# Antibody Fv variants against a BrnT family toxin

The target is a BrnT family toxin from Cyanophyceae: MYVYTNNVDVVWDPEKARLNLKKHGVRFSDAETVLFDPNALTREDMDSEGEQRFVTVGMDAGDHILVVVYTYRGEYIRLISARSATKREISSRRLSKRRTGSTGML

Starting Fv, numbered sequentially along each chain: VH: EVQLVESGGGLVQPGGSLRLSCAASGFTFDEYNMNWVRQAPGKGLEWVSWIDNDGMVTYYADSVKGRFTISRDNAKNSLSLQMNSLRDEDTAVYYCAREKDPKVDLGSAVWGQGTTVTVSS VL: DIQMTQSPSSVSASVGDRVTITCRASQGIDDYLAWYQQKPGKAPKFLIYAASTLESGVPSRFSGSGSGTDFTLTISSLQPEDFATYYCLQKDVDVPTFGGGTKVEIK

All structures and outcomes here are computed predictions, and none has been tested experimentally.

1. Q: Heavy-chain Asp54 forms a salt bridge with target Lys23 and a hydrogen bond to target His24. What does p.Asp54Asn do?

A: Predicted affinity decreases, and the starting design remains the current lead. The variant cannot be placed reliably on the target. Asparagine is similar in size but neutral, so the missing charge probably matters.

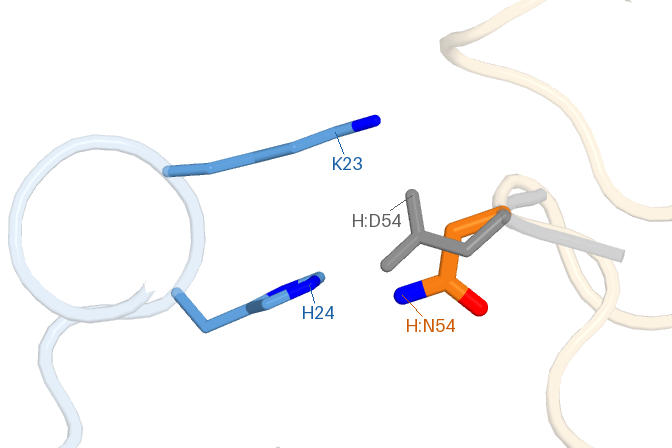
Heavy-chain p.Asp54Asn is laid onto the earlier pose, with the old side chain gray, the new one orange, and target Lys23 and His24 blue. Throughout, dashed lines are the polar contacts of just the one model drawn; the text goes by what most predictions agree on, which may be fewer bonds.

2. Q: Heavy-chain Asp105 grazes target Arg88, and light-chain Asp94 makes a backbone hydrogen bond to target Ser92. How does heavy-chain p.Asp105Tyr + light-chain p.Asp94Gln fare?

A: The pair is predicted to impair binding and is dropped. No dependable pose emerges. Removing acids near a basic target helix may be costly, but neither replacement is tested alone.

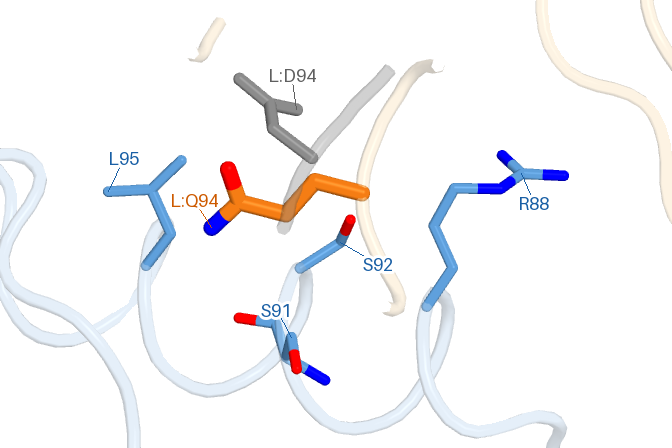
Light-chain p.Asp94Gln is overlaid on the earlier pose beside target Arg88, Ser91, Ser92 and Leu95.

3. Q: Heavy-chain Met56 rests against target Ile80 and makes a backbone hydrogen bond to target Arg53. What follows from p.Met56Leu?

A: Predicted affinity increases, making this the current lead. Leucine contacts target Val69 instead, while heavy-chain Thr58 loses its hydrogen bond to target Asp45. A less flexible hydrophobic side chain may suit these strands, though the contacts alone do not explain the gain.

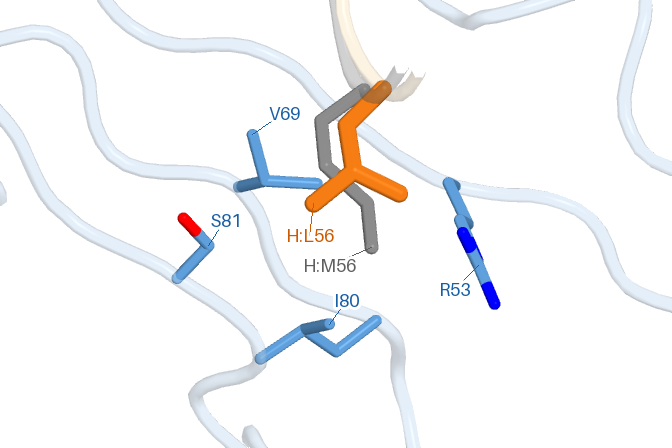
Heavy-chain p.Met56Leu is shown with target Arg53, Val69, Ile80 and Ser81.

4. Q: Heavy-chain Asp54 still engages target Lys23 and His24. What is the effect of p.Asp54Gly?

A: It is predicted to destabilize the complex greatly and is discarded. Its placement is uncertain, but glycine has no side chain to supply either interaction and may also loosen the loop.

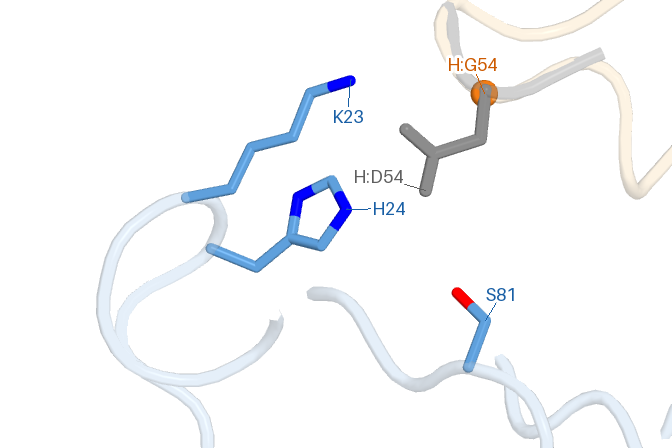
Heavy-chain p.Asp54Gly is overlaid on the earlier pose near target Lys23, His24 and Ser81.

5. Q: Heavy-chain Leu56 lies against target Val69. How does p.Leu56Ala compare?

A: Predicted affinity decreases sharply, so leucine stays. There is no trustworthy pose to inspect, but a methyl group is probably too short to reach the hydrophobic patch.

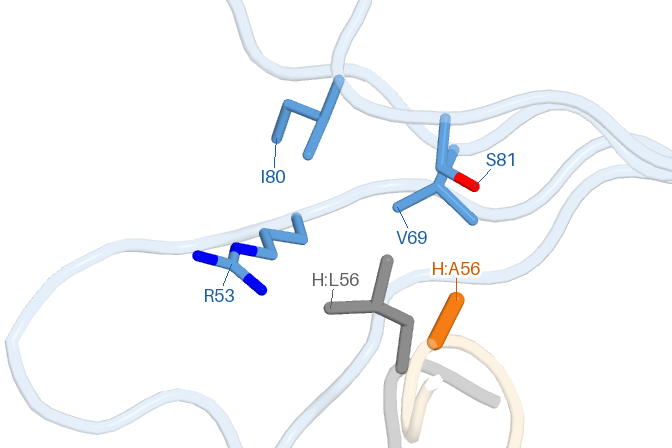
Heavy-chain p.Leu56Ala is superimposed on the earlier pose with target Arg53, Val69, Ile80 and Ser81.

6. Q: Heavy-chain Thr58 makes a backbone hydrogen bond to target Arg43. What happens with p.Thr58Glu?

A: The replacement is predicted to impair binding severely and is not kept. The new contacts are uncertain. Although glutamate can pair with arginine, here it may crowd the backbone contact or repel nearby target Asp45.

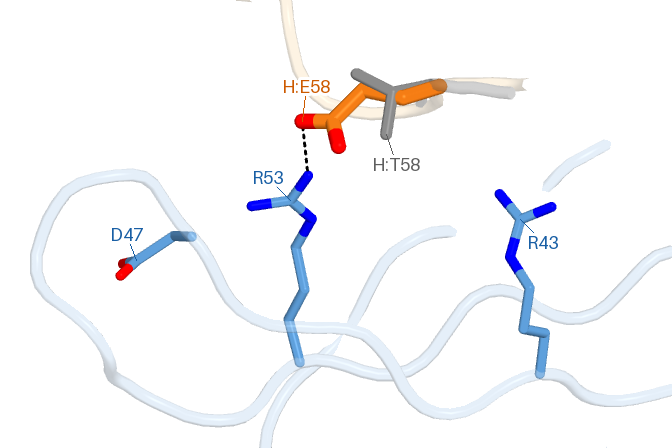
Heavy-chain p.Thr58Glu appears with target Arg43, Asp47 and Arg53.

7. Q: Heavy-chain Trp50 sits against target Thr86. What does p.Trp50Leu bring?

A: Predicted affinity decreases steeply, and tryptophan is retained. The variant has no reliable binding orientation. Leucine presumably cannot fill the space occupied by the broad indole ring.

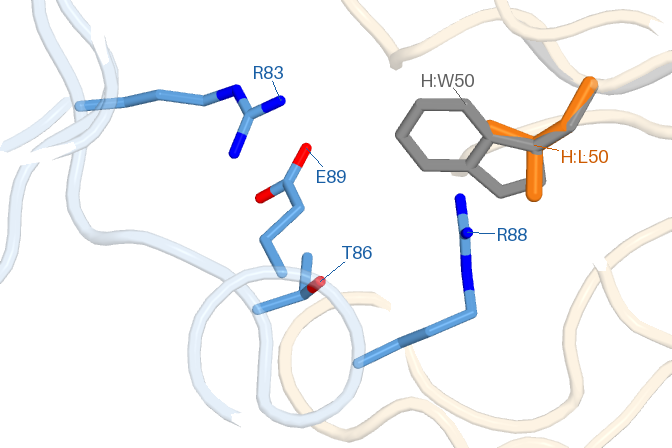
Heavy-chain p.Trp50Leu is shown among target Arg83, Thr86, Arg88 and Glu89.

8. Q: Heavy-chain Tyr59 contacts target Glu89 and Met105, hydrogen-bonding to the glutamate. How does p.Tyr59Leu fare?

A: It is predicted to destabilize the complex markedly, leaving the current lead unchanged. New contacts cannot be assigned with confidence. Leucine lacks both the ring and the hydroxyl, and either loss could matter.

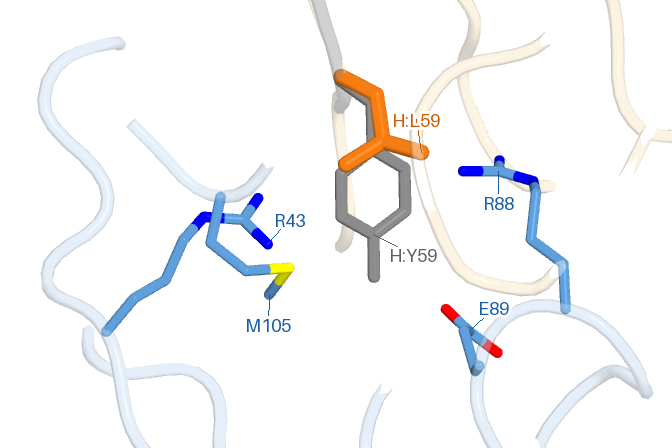
Heavy-chain p.Tyr59Leu is laid onto the earlier pose beside target Arg43, Arg88, Glu89 and Met105.

9. Q: Light-chain Tyr32 leans on target Lys87, and light-chain Asp92 hydrogen-bonds to target Ser91. What results from p.Tyr32Asp + p.Asp92Phe?

A: Predicted affinity increases greatly, and both replacements enter the current lead. Light-chain Asp32 keeps the contact with target Lys87 and adds a salt bridge. Light-chain Phe92 lies against target Ser91 and makes a backbone hydrogen bond to it. Target Arg88 gains a salt bridge with heavy-chain Glu99 and contact with heavy-chain Asp105, while losing its packing with light-chain Pro96. Light-chain Asp94 trades a salt bridge with target Arg99 for a hydrogen bond to the target Glu89 backbone, and light-chain Val93 eases off target Leu95. Better charge pairing and added nonpolar surface along this helix may both contribute, but their shares cannot be separated.

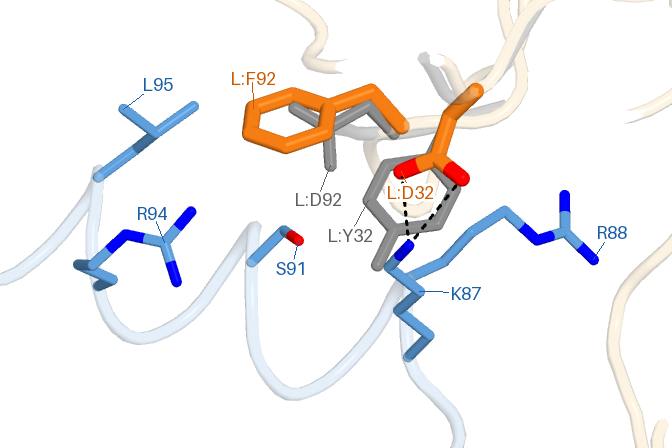
Light-chain p.Tyr32Asp + p.Asp92Phe is shown with target Lys87, Arg88, Ser91, Arg94 and Leu95.

10. Q: Heavy-chain Asn53 only brushes target Lys23 and His24. What does p.Asn53Ser do?

A: It is predicted to improve binding and joins the current lead. The serine and heavy-chain Asp30 each gain a backbone hydrogen bond to target Lys23, and heavy-chain Asp54 settles against target His24. The smaller side chain may let the loop approach more closely.

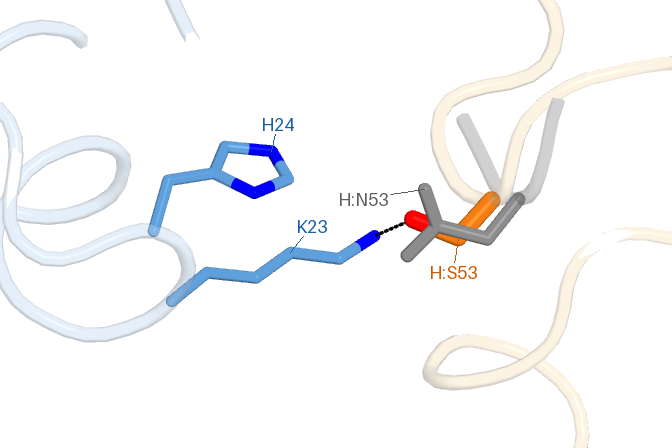
Heavy-chain p.Asn53Ser appears beside target Lys23 and His24.

11. Q: Heavy-chain Asp54 engages target Lys23 and His24, while heavy-chain Asp105 now forms a salt bridge with target Arg88. What follows from p.Asp54Leu + p.Asp105Gln?

A: Predicted affinity decreases greatly, and both aspartates stay. No convincing pose is obtained. Losing the salt bridges is the likely cause, although the replacement at heavy-chain position 54 might suffice alone.

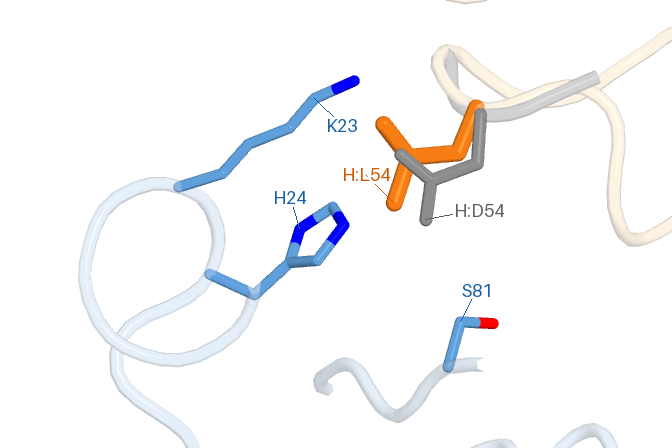
Heavy-chain p.Asp54Leu is overlaid on the earlier pose with target Lys23, His24 and Ser81.

12. Q: Light-chain Val93 makes only glancing contact with target Arg88, Ser92 and Leu95. How does p.Val93Ala compare?

A: Predicted affinity is about the same, so valine remains. Alanine still grazes target Arg88 and Ser92. Light-chain Asp94 gains a salt bridge with target Arg93 but loses its packing and hydrogen bond with target Glu89, and light-chain Phe92 loses its hydrogen bond to target Ser91. These shifts may offset each other, with the valine itself contributing little.

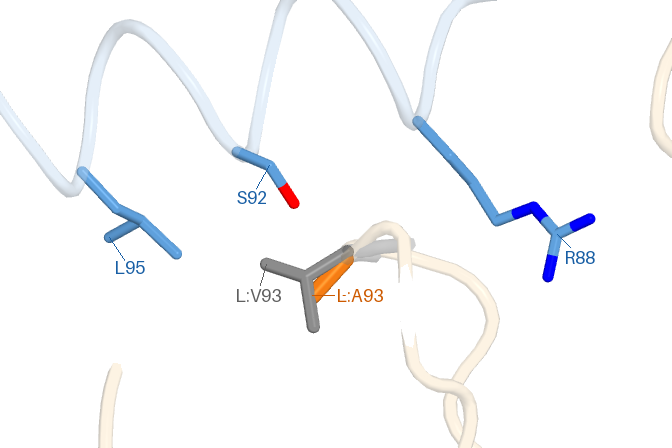
Light-chain p.Val93Ala is shown near target Arg88, Ser92 and Leu95.

13. Q: Heavy-chain Leu56 now touches target Arg53 and Val69. What is the effect of p.Leu56Tyr?

A: Predicted binding is essentially unchanged, and the current lead keeps leucine. Tyrosine preserves those contacts and also reaches target Ile80 and Ser81. The site seems to accept a ring without rewarding the extra bulk.

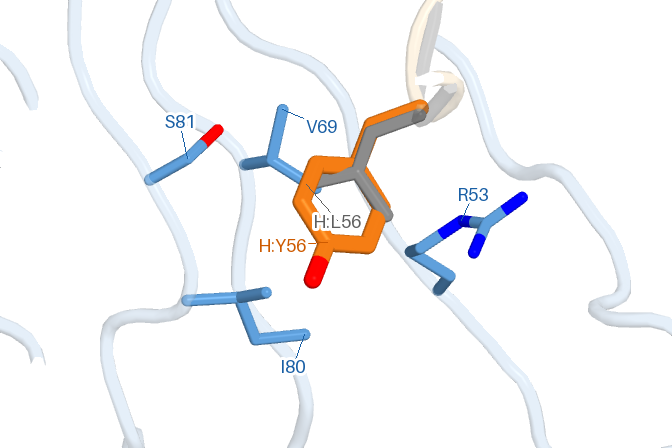
Heavy-chain p.Leu56Tyr appears among target Arg53, Val69, Ile80 and Ser81.

14. Q: Light-chain Phe92 contacts target Ser91 and Leu95. Light-chain Asp94 hydrogen-bonds to target Ser92 and the backbone of target Glu89, close to that residue's negative charge. What happens with p.Phe92Trp + p.Asp94Lys?

A: Together they are predicted to impair binding severely, and neither is kept. Tryptophan contacts target Lys87 and Ser91 but no longer packs against Leu95. Lysine touches target Ser92 and Leu106, loses the Glu89 contacts and sits near target Arg43. Backbone hydrogen bonds to both serines persist, and heavy-chain Leu56 gains one to target Arg53. Repulsion between lysine and arginine is a plausible cause, though tryptophan may share responsibility.

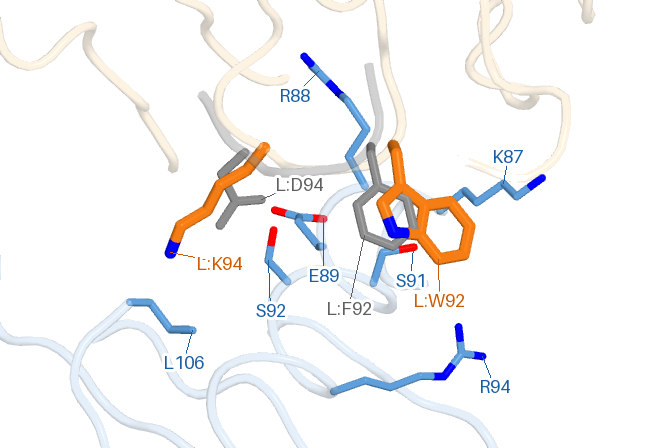
Light-chain p.Phe92Trp + p.Asp94Lys is shown with target residues including Lys87, Glu89, Ser91, Ser92 and Leu106.

15. Q: With serine now beside it, heavy-chain Asp54 forms a salt bridge with target Lys23 and both touches and hydrogen-bonds to target His24. What does p.Asp54Asn do in this setting?

A: Predicted affinity decreases sharply, so aspartate stays. Asparagine hydrogen-bonds to target Lys23, His24 and Ser81, but the salt bridge disappears, as does the backbone hydrogen bond from heavy-chain Ser53 to target Lys23. Neutral hydrogen bonds apparently cannot substitute for the charge.

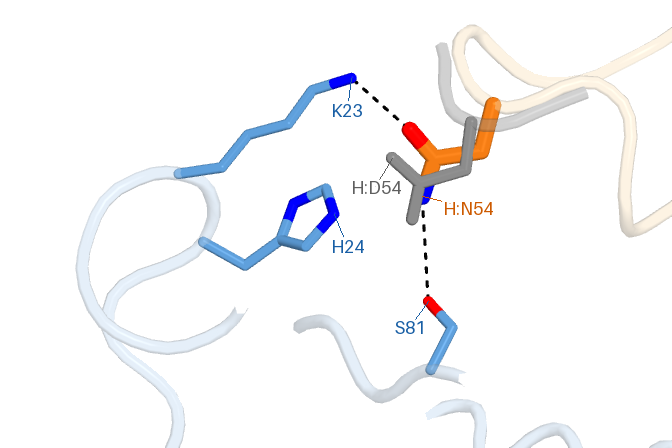
Heavy-chain p.Asp54Asn appears with target Lys23, His24 and Ser81.

The best design overall is variant 10, carrying heavy-chain p.Asn53Ser + p.Met56Leu and light-chain p.Tyr32Asp + p.Asp92Phe. Its interface is modelled confidently, and its predicted binding is far better than that of the starting design.

Its sequence is: VH: EVQLVESGGGLVQPGGSLRLSCAASGFTFDEYNMNWVRQAPGKGLEWVSWIDSDGLVTYYADSVKGRFTISRDNAKNSLSLQMNSLRDEDTAVYYCAREKDPKVDLGSAVWGQGTTVTVSS VL: DIQMTQSPSSVSASVGDRVTITCRASQGIDDDLAWYQQKPGKAPKFLIYAASTLESGVPSRFSGSGSGTDFTLTISSLQPEDFATYYCLQKFVDVPTFGGGTKVEIK

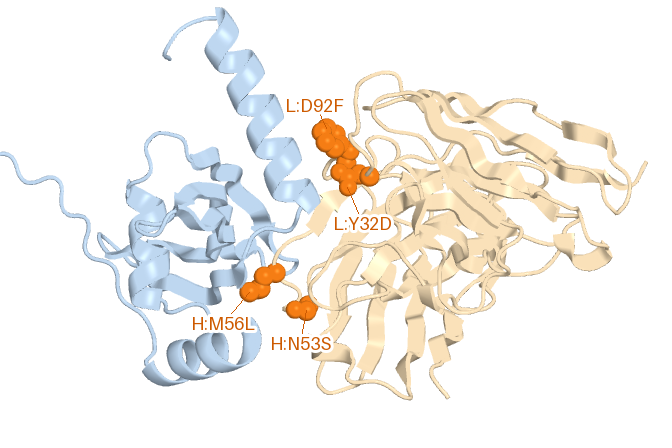
The whole final complex shows the target in pale blue and the binder in pale orange, with side chains that differ from the start as orange spheres.

Against this target, the predictions favor acidic side chains facing its basic residues. The clearest case is aspartate at heavy-chain position 54, opposite target Lys23 and His24. Modelled salt bridges also join heavy-chain Asp52 to target Arg83, heavy-chain Glu99 and Asp105 to target Arg88, and light-chain Asp31 and Asp32 to target Lys87, though none of these is tested in isolation.

In the heavy chain, the predictions also favor the aromatic rings of Trp50 and Tyr59, a small serine at 53, a sizeable hydrophobic side chain such as leucine or tyrosine at 56, and threonine at 58. In the light chain, they favor Asp32 together with Phe92, with Asp94 retained, while position 93 accepts valine or alanine. They argue against neutralizing heavy-chain position 54, trimming 56 to alanine, putting glutamate at 58 or exchanging the rings at 50 and 59 for leucine. Less certainly, they disfavor removing the acid at heavy-chain position 105 or light-chain position 94.